Mutations in a nanobody designed against a Desulfovibrio ArsR family regulator

The target was an ArsR family transcriptional regulator from Desulfovibrio, with the sequence: MSFQTVLAEDRRLCILRLLSGSPGREANHYVLKTALQSLGHAVSHDVVKGDLAWLDAQGLVATSDKSDVTVATLRAYGQDVADGVASVPGVKRPMPGE

The starting nanobody, numbered sequentially rather than by an antibody scheme, was: QVQLQESGGGLVQAGGSLRLSCAASGRTISTYNVAWFRQTPGKEREFVAAIRASDGILLYADSVKGRLTISRGNAKNTVSLQMNVLKPDDTAVYYCAALRLVNRRYSFYWGQGTQVTVSS

Backbone model:
């Protein structure tokens, strides 16, 4: 597994957990980018939007776009993955106690 | 809920120094990932520096390495940003933010910001 793949899988779990802790389980990609930087994931807007599109394609989040702003809302399946109850290839599996 | 209040901003000449402080109330700041961001009018907030809660690792934007230092003052429940050799390009509103994972969910909080102005 490449270093880039490991980083992307961790970043996607962080996104799900950020949405889980957000009002309405929802956040725009700007909020997500700033939070990710605080966690050590310094990535471009396009990378964050790409992750959101990918998570949407897996049924983990719902996305909508308005005026170049992507808003993501956590789906029930995405909550299960964030909690470690389910797993999806491409999202980091949390260790026990994480 | 943690509440964050920045202080220490002001007007300073190029080459000078300032020390910003982010005081936390309601919760212990050392349990949070804490970061400083800065913003100029019409631009997005720019990452400056962070302390990661899990291991204390310090993270810096390339643009500030060697000039800015983030540190934690546990006795005063604060996180500070020491800013040396200031440049006009450092002029911005500086915000602190705190992020913590609890029950596999992140809570994310912002301060109100403090203005830093660097004149030539």
């Amino acid at each position: 597994m490449s270093f880039q793949t490991v980083l992307a899988e961790d970043r996607r779990l962080c996104i799900l957990r950020l949405l889980s802790g957000s009002p309405g389980r929802e956040a725009n990609h700007y909020v997500l980018k700033t939070a990710l930087q605080s966690l050590g994931h310094a990535v471009s807007h396009d990378v964050v939007k790409g992750d959101l599109a990918w998570l949407d394609a897996q049924g983990l989040v719902a996305t909508s776009d308005k005026s170049d702003v992507t808003v993501a809302t956590l789906r029930a399946y995405g909550q299960d993955v964030a909690d470690g109850v389910a797993s999806v290839p491409g999202v980091k599996r949390p260790m026990p106690g994480e | 809920q943690v509440q964050l209040q920045e202080s220490g901003g002001g007007l300073v000449q190029a080459g000078g120094s300032l020390r910003l402080s982010c005081a936390a109330s309601g919760r212990t700041i050392s349990t949070y990932n804490v970061a400083w961001f800065r913003q100029t009018p019409g631009k997005e907030r720019e990452f400056v520096a962070a302390i990661r809660a899990s291991d204390g690792i310090l993270l810096y934007a390339d643009s500030v390495k060697g000039r800015l230092t983030i540190s934690r003052g546990n006795a005063k429940n604060t996180v500070s940003l020491q800013m040396n050799v200031l440049k006009p390009d450092d002029t911005a509103v500086y915000y602190c933010a705190a992020l913590r994972l609890v029950n596999r969910r992140y809570s994310f909080y912002w301060g109100q910001g403090t203005q830093v102005t660097v004149s030539s």

All structures and all effects of mutations on binding were inferred from computational predictions, not measured.

The affinity of the Y106E variant was estimated to be far lower than that of the parent, the starting design. In the parent, Y106 of CDR3 lay against target residues C14, R17, L18 and L39 and formed a backbone-to-backbone hydrogen bond with R17. The variant could not be placed on the target with confidence. A charged carboxylate was probably a poor replacement for a ring on this largely nonpolar patch, even with R17 nearby.

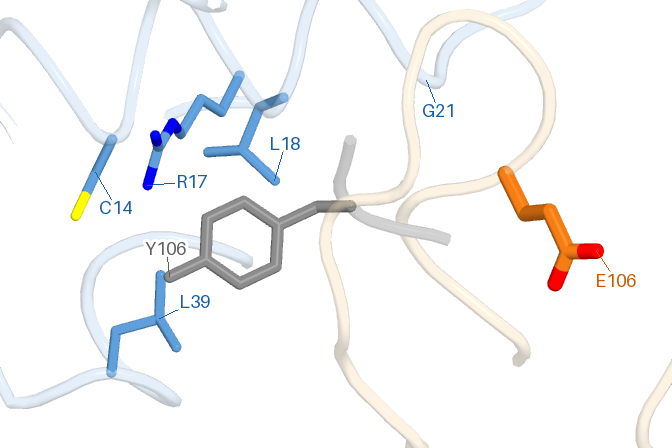
Y106E superimposed on the parent's pose near target C14, R17, L18 and L39, with the old side chain in gray, the new one in orange and target residues in blue. Each close-up shows one of several predicted models, with close polar atoms joined by dashes; the text counts only contacts that most of the models share.

The predicted effect of Y106R on binding was strongly unfavorable. No reliable binding mode emerged, so the new contacts could not be assessed. Arginine is long, but it is also flexible and would have brought a positive charge close to the target's R17.

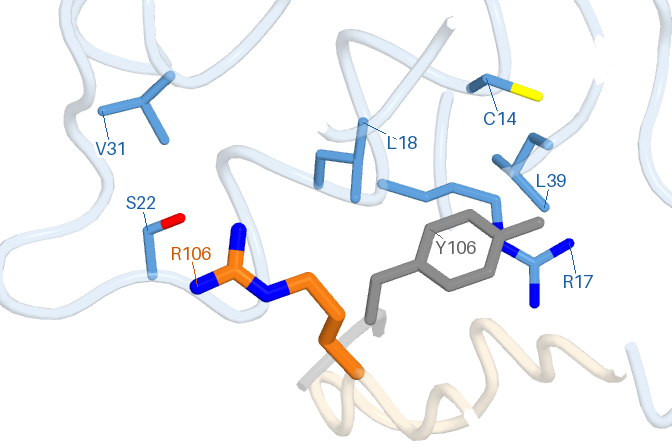
Y106R with target residues C14, R17, L18 and L39.

Set against the parent, the Y106F variant was modelled as a much weaker binder. Its position on the target was also uncertain. Phenylalanine lacks only the tyrosine hydroxyl, for which no hydrogen bond to the target had been identified, so the parent's contacts did not explain the size of the loss.

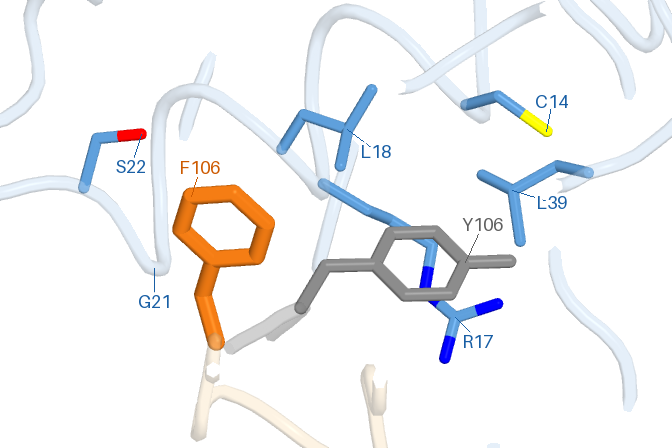
Y106F with target residues C14, R17, L18 and L39.

When L99F was evaluated, the resulting nanobody was predicted to bind far more loosely than the parent. L99 of CDR3 had rested on the target's L39, and the phenylalanine reached both L39 and S38. Binder residues F47, L59 and R105 gained contacts with target S38, G40 and G21, respectively, while binder N33 lost L39 and Y106 lost C14. The bulkier ring may have disturbed the seating of the surrounding interface.

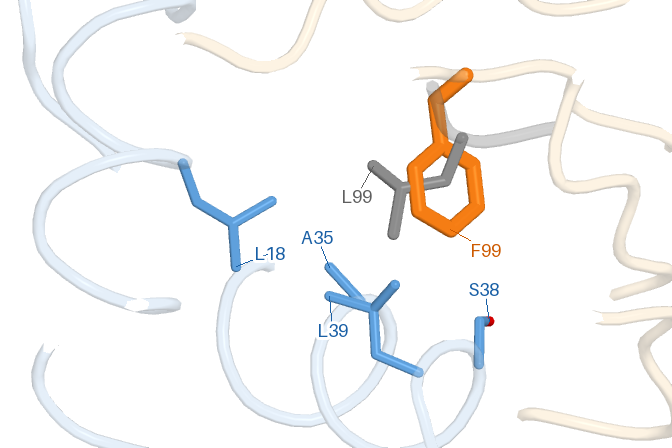
L99F with target residues L18, A35, S38 and L39.

After R104E, the binder showed a large loss in computed affinity. R104 of CDR3 had packed against target R17, D83 and E98 and hydrogen-bonded to the backbones of D83 and E98, despite the like charge of R17. The glutamate formed a salt bridge with R17 and still touched D83, but lost the hydrogen bonds and the contact with E98. The salt bridge evidently did not compensate, perhaps because glutamate cannot donate to backbone carbonyls and sat near acidic residues.

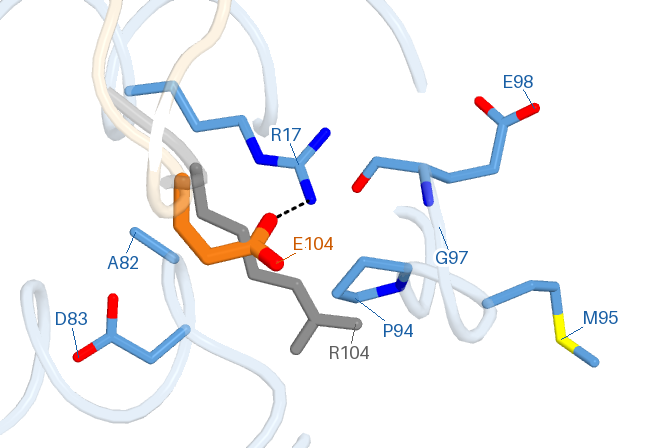
R104E with target residues R17, D83 and E98.

Variant Y106L was classed by the prediction as strongly affinity-lowering, and it yielded no dependable model of the complex. Leucine kept the position nonpolar but lacked the reach and flat face of tyrosine. Hydrophobicity alone thus seemed insufficient for the target's C14, L18 and L39.

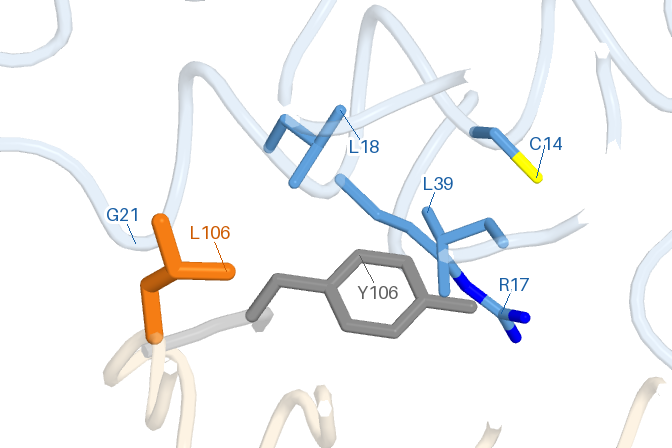
Y106L with target residues C14, R17, L18 and L39.

The affinity of the variant combining R52K and S107Y was estimated to be higher than that of the parent, and it became the new parent. Position 52 in CDR2 only grazed the target's L39, whether as arginine or lysine. S107 in CDR3 had made no consistent contact, whereas Y107 lay against the target's G21, where the absence of a side chain can let a ring approach the backbone. Elsewhere, binder R104 and F108 gained target P94 and T34, respectively, while binder N33 and L101 lost L39 and R17. The new tyrosine contact was a plausible contributor, but the mutations were not tested separately.

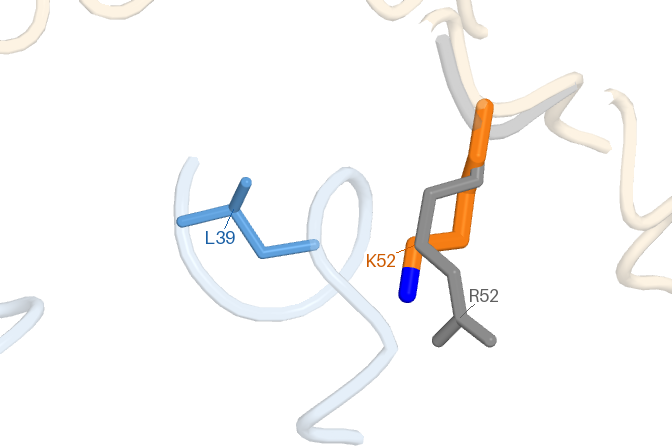
R52K with target residue L39.

For R105L, the computed effect on binding was markedly unfavorable. R105 of CDR3 had leaned on the target's S20, and with leucine the binder had no well-defined placement. A shorter, wholly nonpolar side chain may have been ill suited to the serine's polar surroundings.

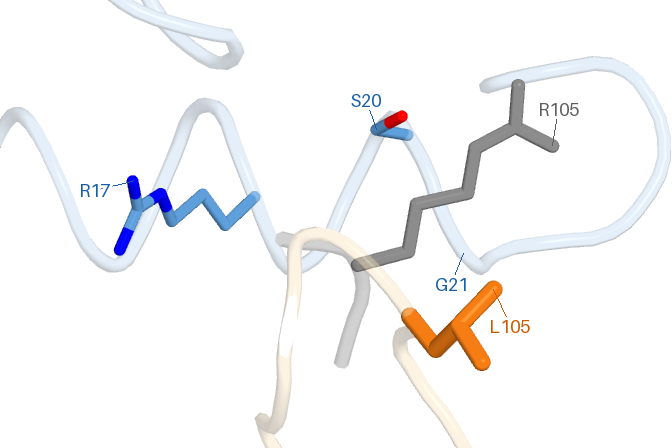
R105L superimposed on the parent's pose near target R17, S20 and G21.

Compared with the parent, the variant carrying Y106D and F108L was predicted to be a far weaker binder. Its orientation on the target was unresolved. The mutations removed both the ring covering target C14, R17, L18 and L39 and the CDR3 ring resting on target T34 and A35. Since other changes at position 106 had been very costly alone, the effect of F108L could not be judged.

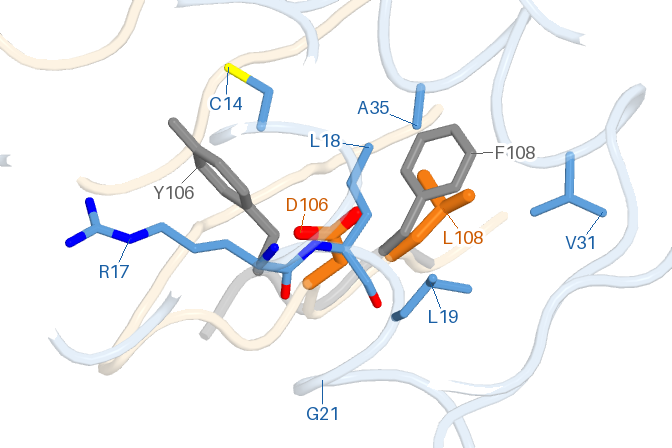
Y106D and F108L superimposed on the parent's pose near target C14, R17, L18 and A35.

R104S and Y106D were evaluated together, and the resulting binder was expected to be much looser than the parent. No trustworthy complex was obtained. Serine was probably too short to reproduce the hydrogen bonds from R104 to the target's D83 and E98 backbones, and aspartate placed a charge where the tyrosine ring had packed. Either change could have accounted for the result.

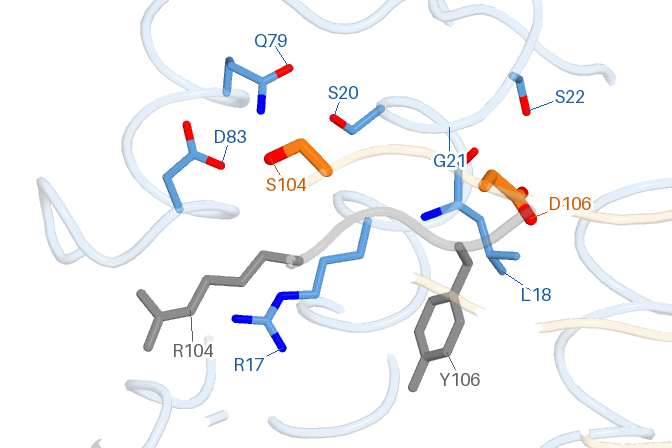
R104S and Y106D superimposed on the parent's pose near target R17, L18 and D83.

After Y106W, the binder showed a loss in predicted affinity, though a smaller one than with the earlier substitutions at this position. Tryptophan retained the backbone hydrogen bond to target R17 and the packing against R17, L18 and L39, but no longer touched C14. Binder L99 gained target A35 and S38, and binder F108 exchanged T34 for V31. The larger ring seemed able to fill much of the role of tyrosine, at the cost of a shifted fit.

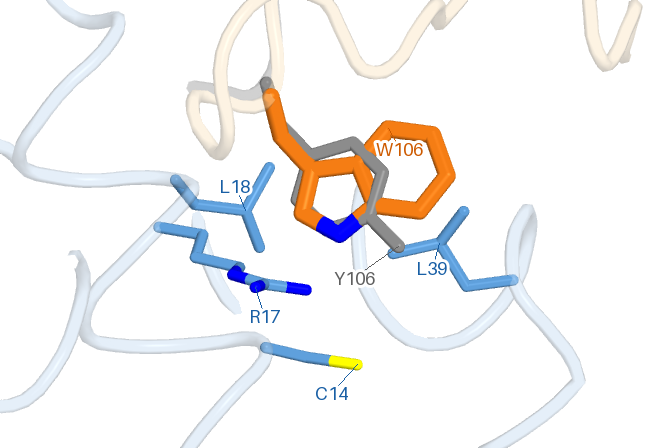
Y106W with target residues C14, R17, L18 and L39.

Variant Y106F, now made in the parent carrying K52 and Y107, was modelled as sharply affinity-lowering. This time the phenylalanine kept the tyrosine's contacts with target C14, R17, L18 and L39, including the backbone hydrogen bond. The only loss was between binder R104 and target P94, which hardly explained so large an effect. The hydroxyl appeared to matter in a way the contacts did not reveal.

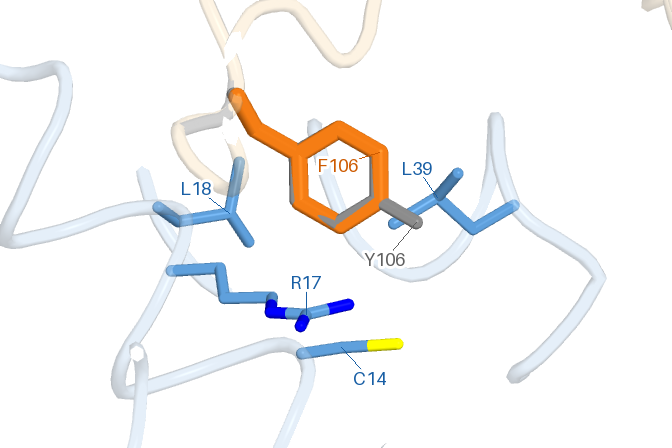
Y106F with target residues C14, R17, L18 and L39.

The affinity of the L59R variant was estimated to exceed that of the parent, and the mutation was carried forward. L59 of CDR2 had only brushed target Q37, S38 and G40. The arginine packed against G40 and hydrogen-bonded to the backbones of Q37 and S38, near the end of a target helix. Carbonyls at a helix's C-terminal end often lack partners, so a long, positively charged donor probably supplied what leucine could not.

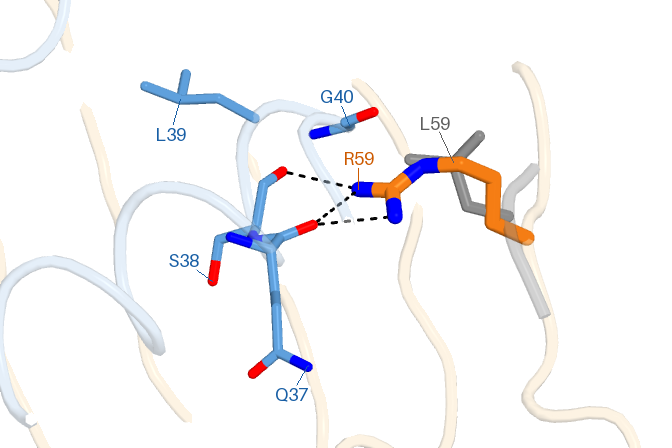
L59R with target residues Q37, S38, L39 and G40.

The modelled effect of L99F in this new parent was strongly unfavorable. As before, the ring added target S38 to the leucine's contact with L39. Binder E44 gained target Y30, but binder F37 lost Q37 and F108 lost T34. In both backgrounds, extra bulk here came with lost contacts elsewhere, suggesting that the site had little room to spare.

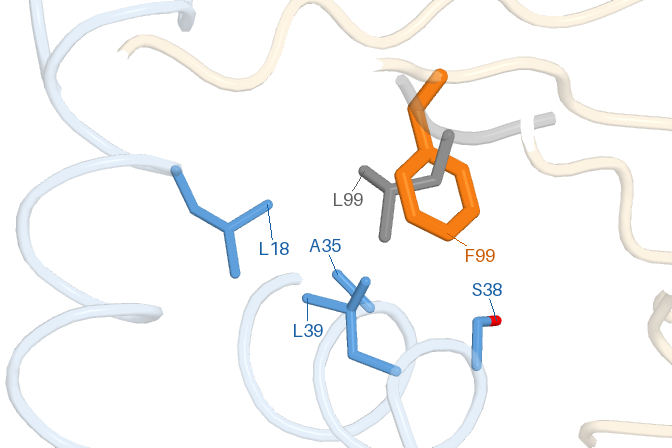
L99F with target residues L18, A35, S38 and L39.

Set against the parent, the R105N variant was a much weaker binder in the prediction. R105 by now both touched and hydrogen-bonded to target S20, and lay near the like-charged R25. Asparagine kept both interactions with S20, added G21 and removed that charge, so the local contacts did not explain the loss. However, neighboring binder residue R104 lost its packing on target P94 and a hydrogen bond to the M95 backbone. Together with R105L, this hinted that the long arginine helped to position the loop.

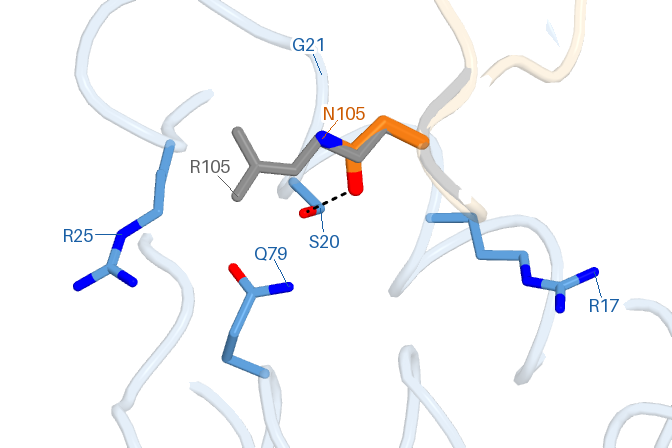
R105N with target residues S20, G21 and R25.

When L99I was evaluated, the resulting binder was predicted to be tighter than the parent and replaced it. Isoleucine rested on the target's L39 just as leucine had, so the contacts offered no explanation. It has the same volume as leucine but branches nearer the backbone, which may have improved the fit or steadied CDR3 without the bulk of phenylalanine.

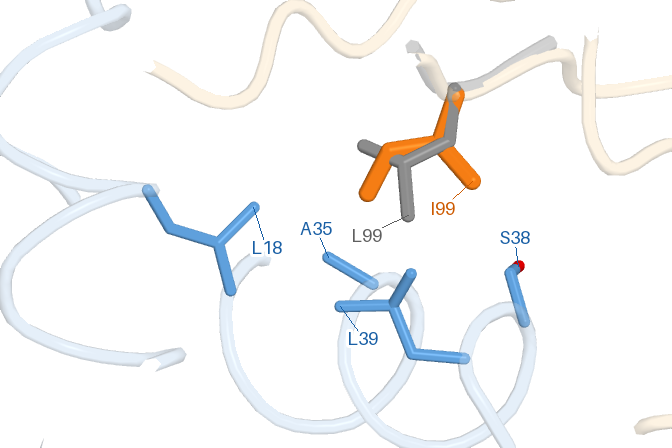
L99I with target residues L18, A35, S38 and L39.

After R104K, the binder's computed affinity was about equal to that of the parent, and R104 was retained. Lysine preserved the packing against target R17, D83 and E98 and the hydrogen bond to the D83 backbone, though not the one to E98. Considered alongside R104E, this suggested that the position needed a long, positively charged donor, and that the second backbone hydrogen bond was dispensable.

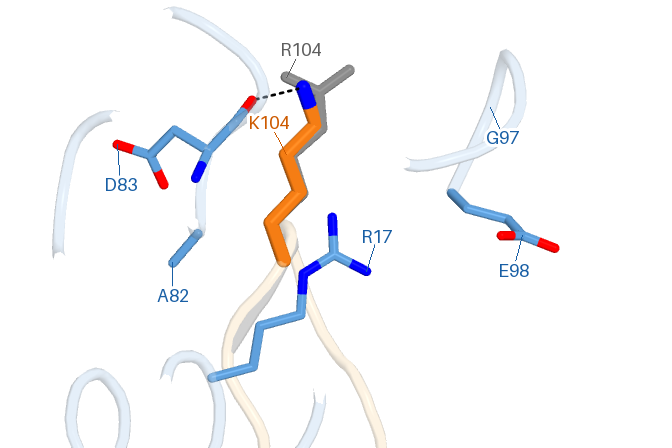
R104K with target residues R17, D83 and E98.

Variant Y106D was predicted to be severely affinity-lowering, and its binding mode could not be established. Like glutamate, aspartate presumably could not replace the ring's packing against target C14, R17, L18 and L39. Its large effect alone also meant that the earlier double mutants containing it said little about F108L or R104S.

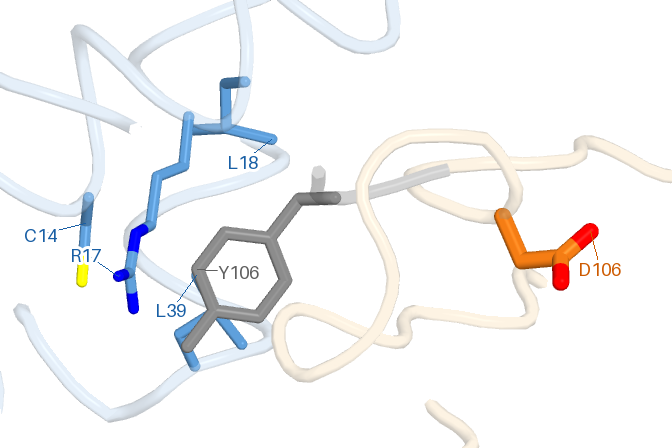
Y106D superimposed on the parent's pose near target C14, R17, L18 and L39.

The best design overall carried R52K, L59R, L99I and S107Y. It had a confidently modelled interface and was predicted to bind far better than the starting nanobody. Its sequence was: QVQLQESGGGLVQAGGSLRLSCAASGRTISTYNVAWFRQTPGKEREFVAAIKASDGILRYADSVKGRLTISRGNAKNTVSLQMNVLKPDDTAVYYCAAIRLVNRRYYFYWGQGTQVTVSS

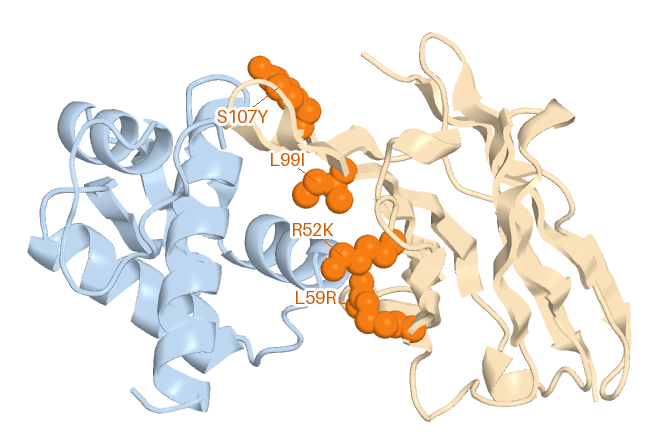
The final complex, with the target in pale blue, the binder in pale orange and side chains that differ from the start as orange spheres.

The predictions favored an interface centered on CDR3, with tyrosine at binder position 106 covering target C14, R17, L18 and L39. They also favored arginine or lysine at 104 beside target D83 and E98, arginine at 105 against S20, isoleucine at 99 against L39, and arginine at 59 to engage the Q37 and S38 backbones. Y107, against target G21, was favored jointly with K52. Binder F108 and framework residues F37, F47 and W110 covered the target helix around T34, A35 and Q37, and binder E44 met Y30 and H45, although none was mutated alone. The predictions argued against every tested replacement of Y106, even aromatic ones, and against glutamate at 104, leucine or asparagine at 105, and phenylalanine at 99.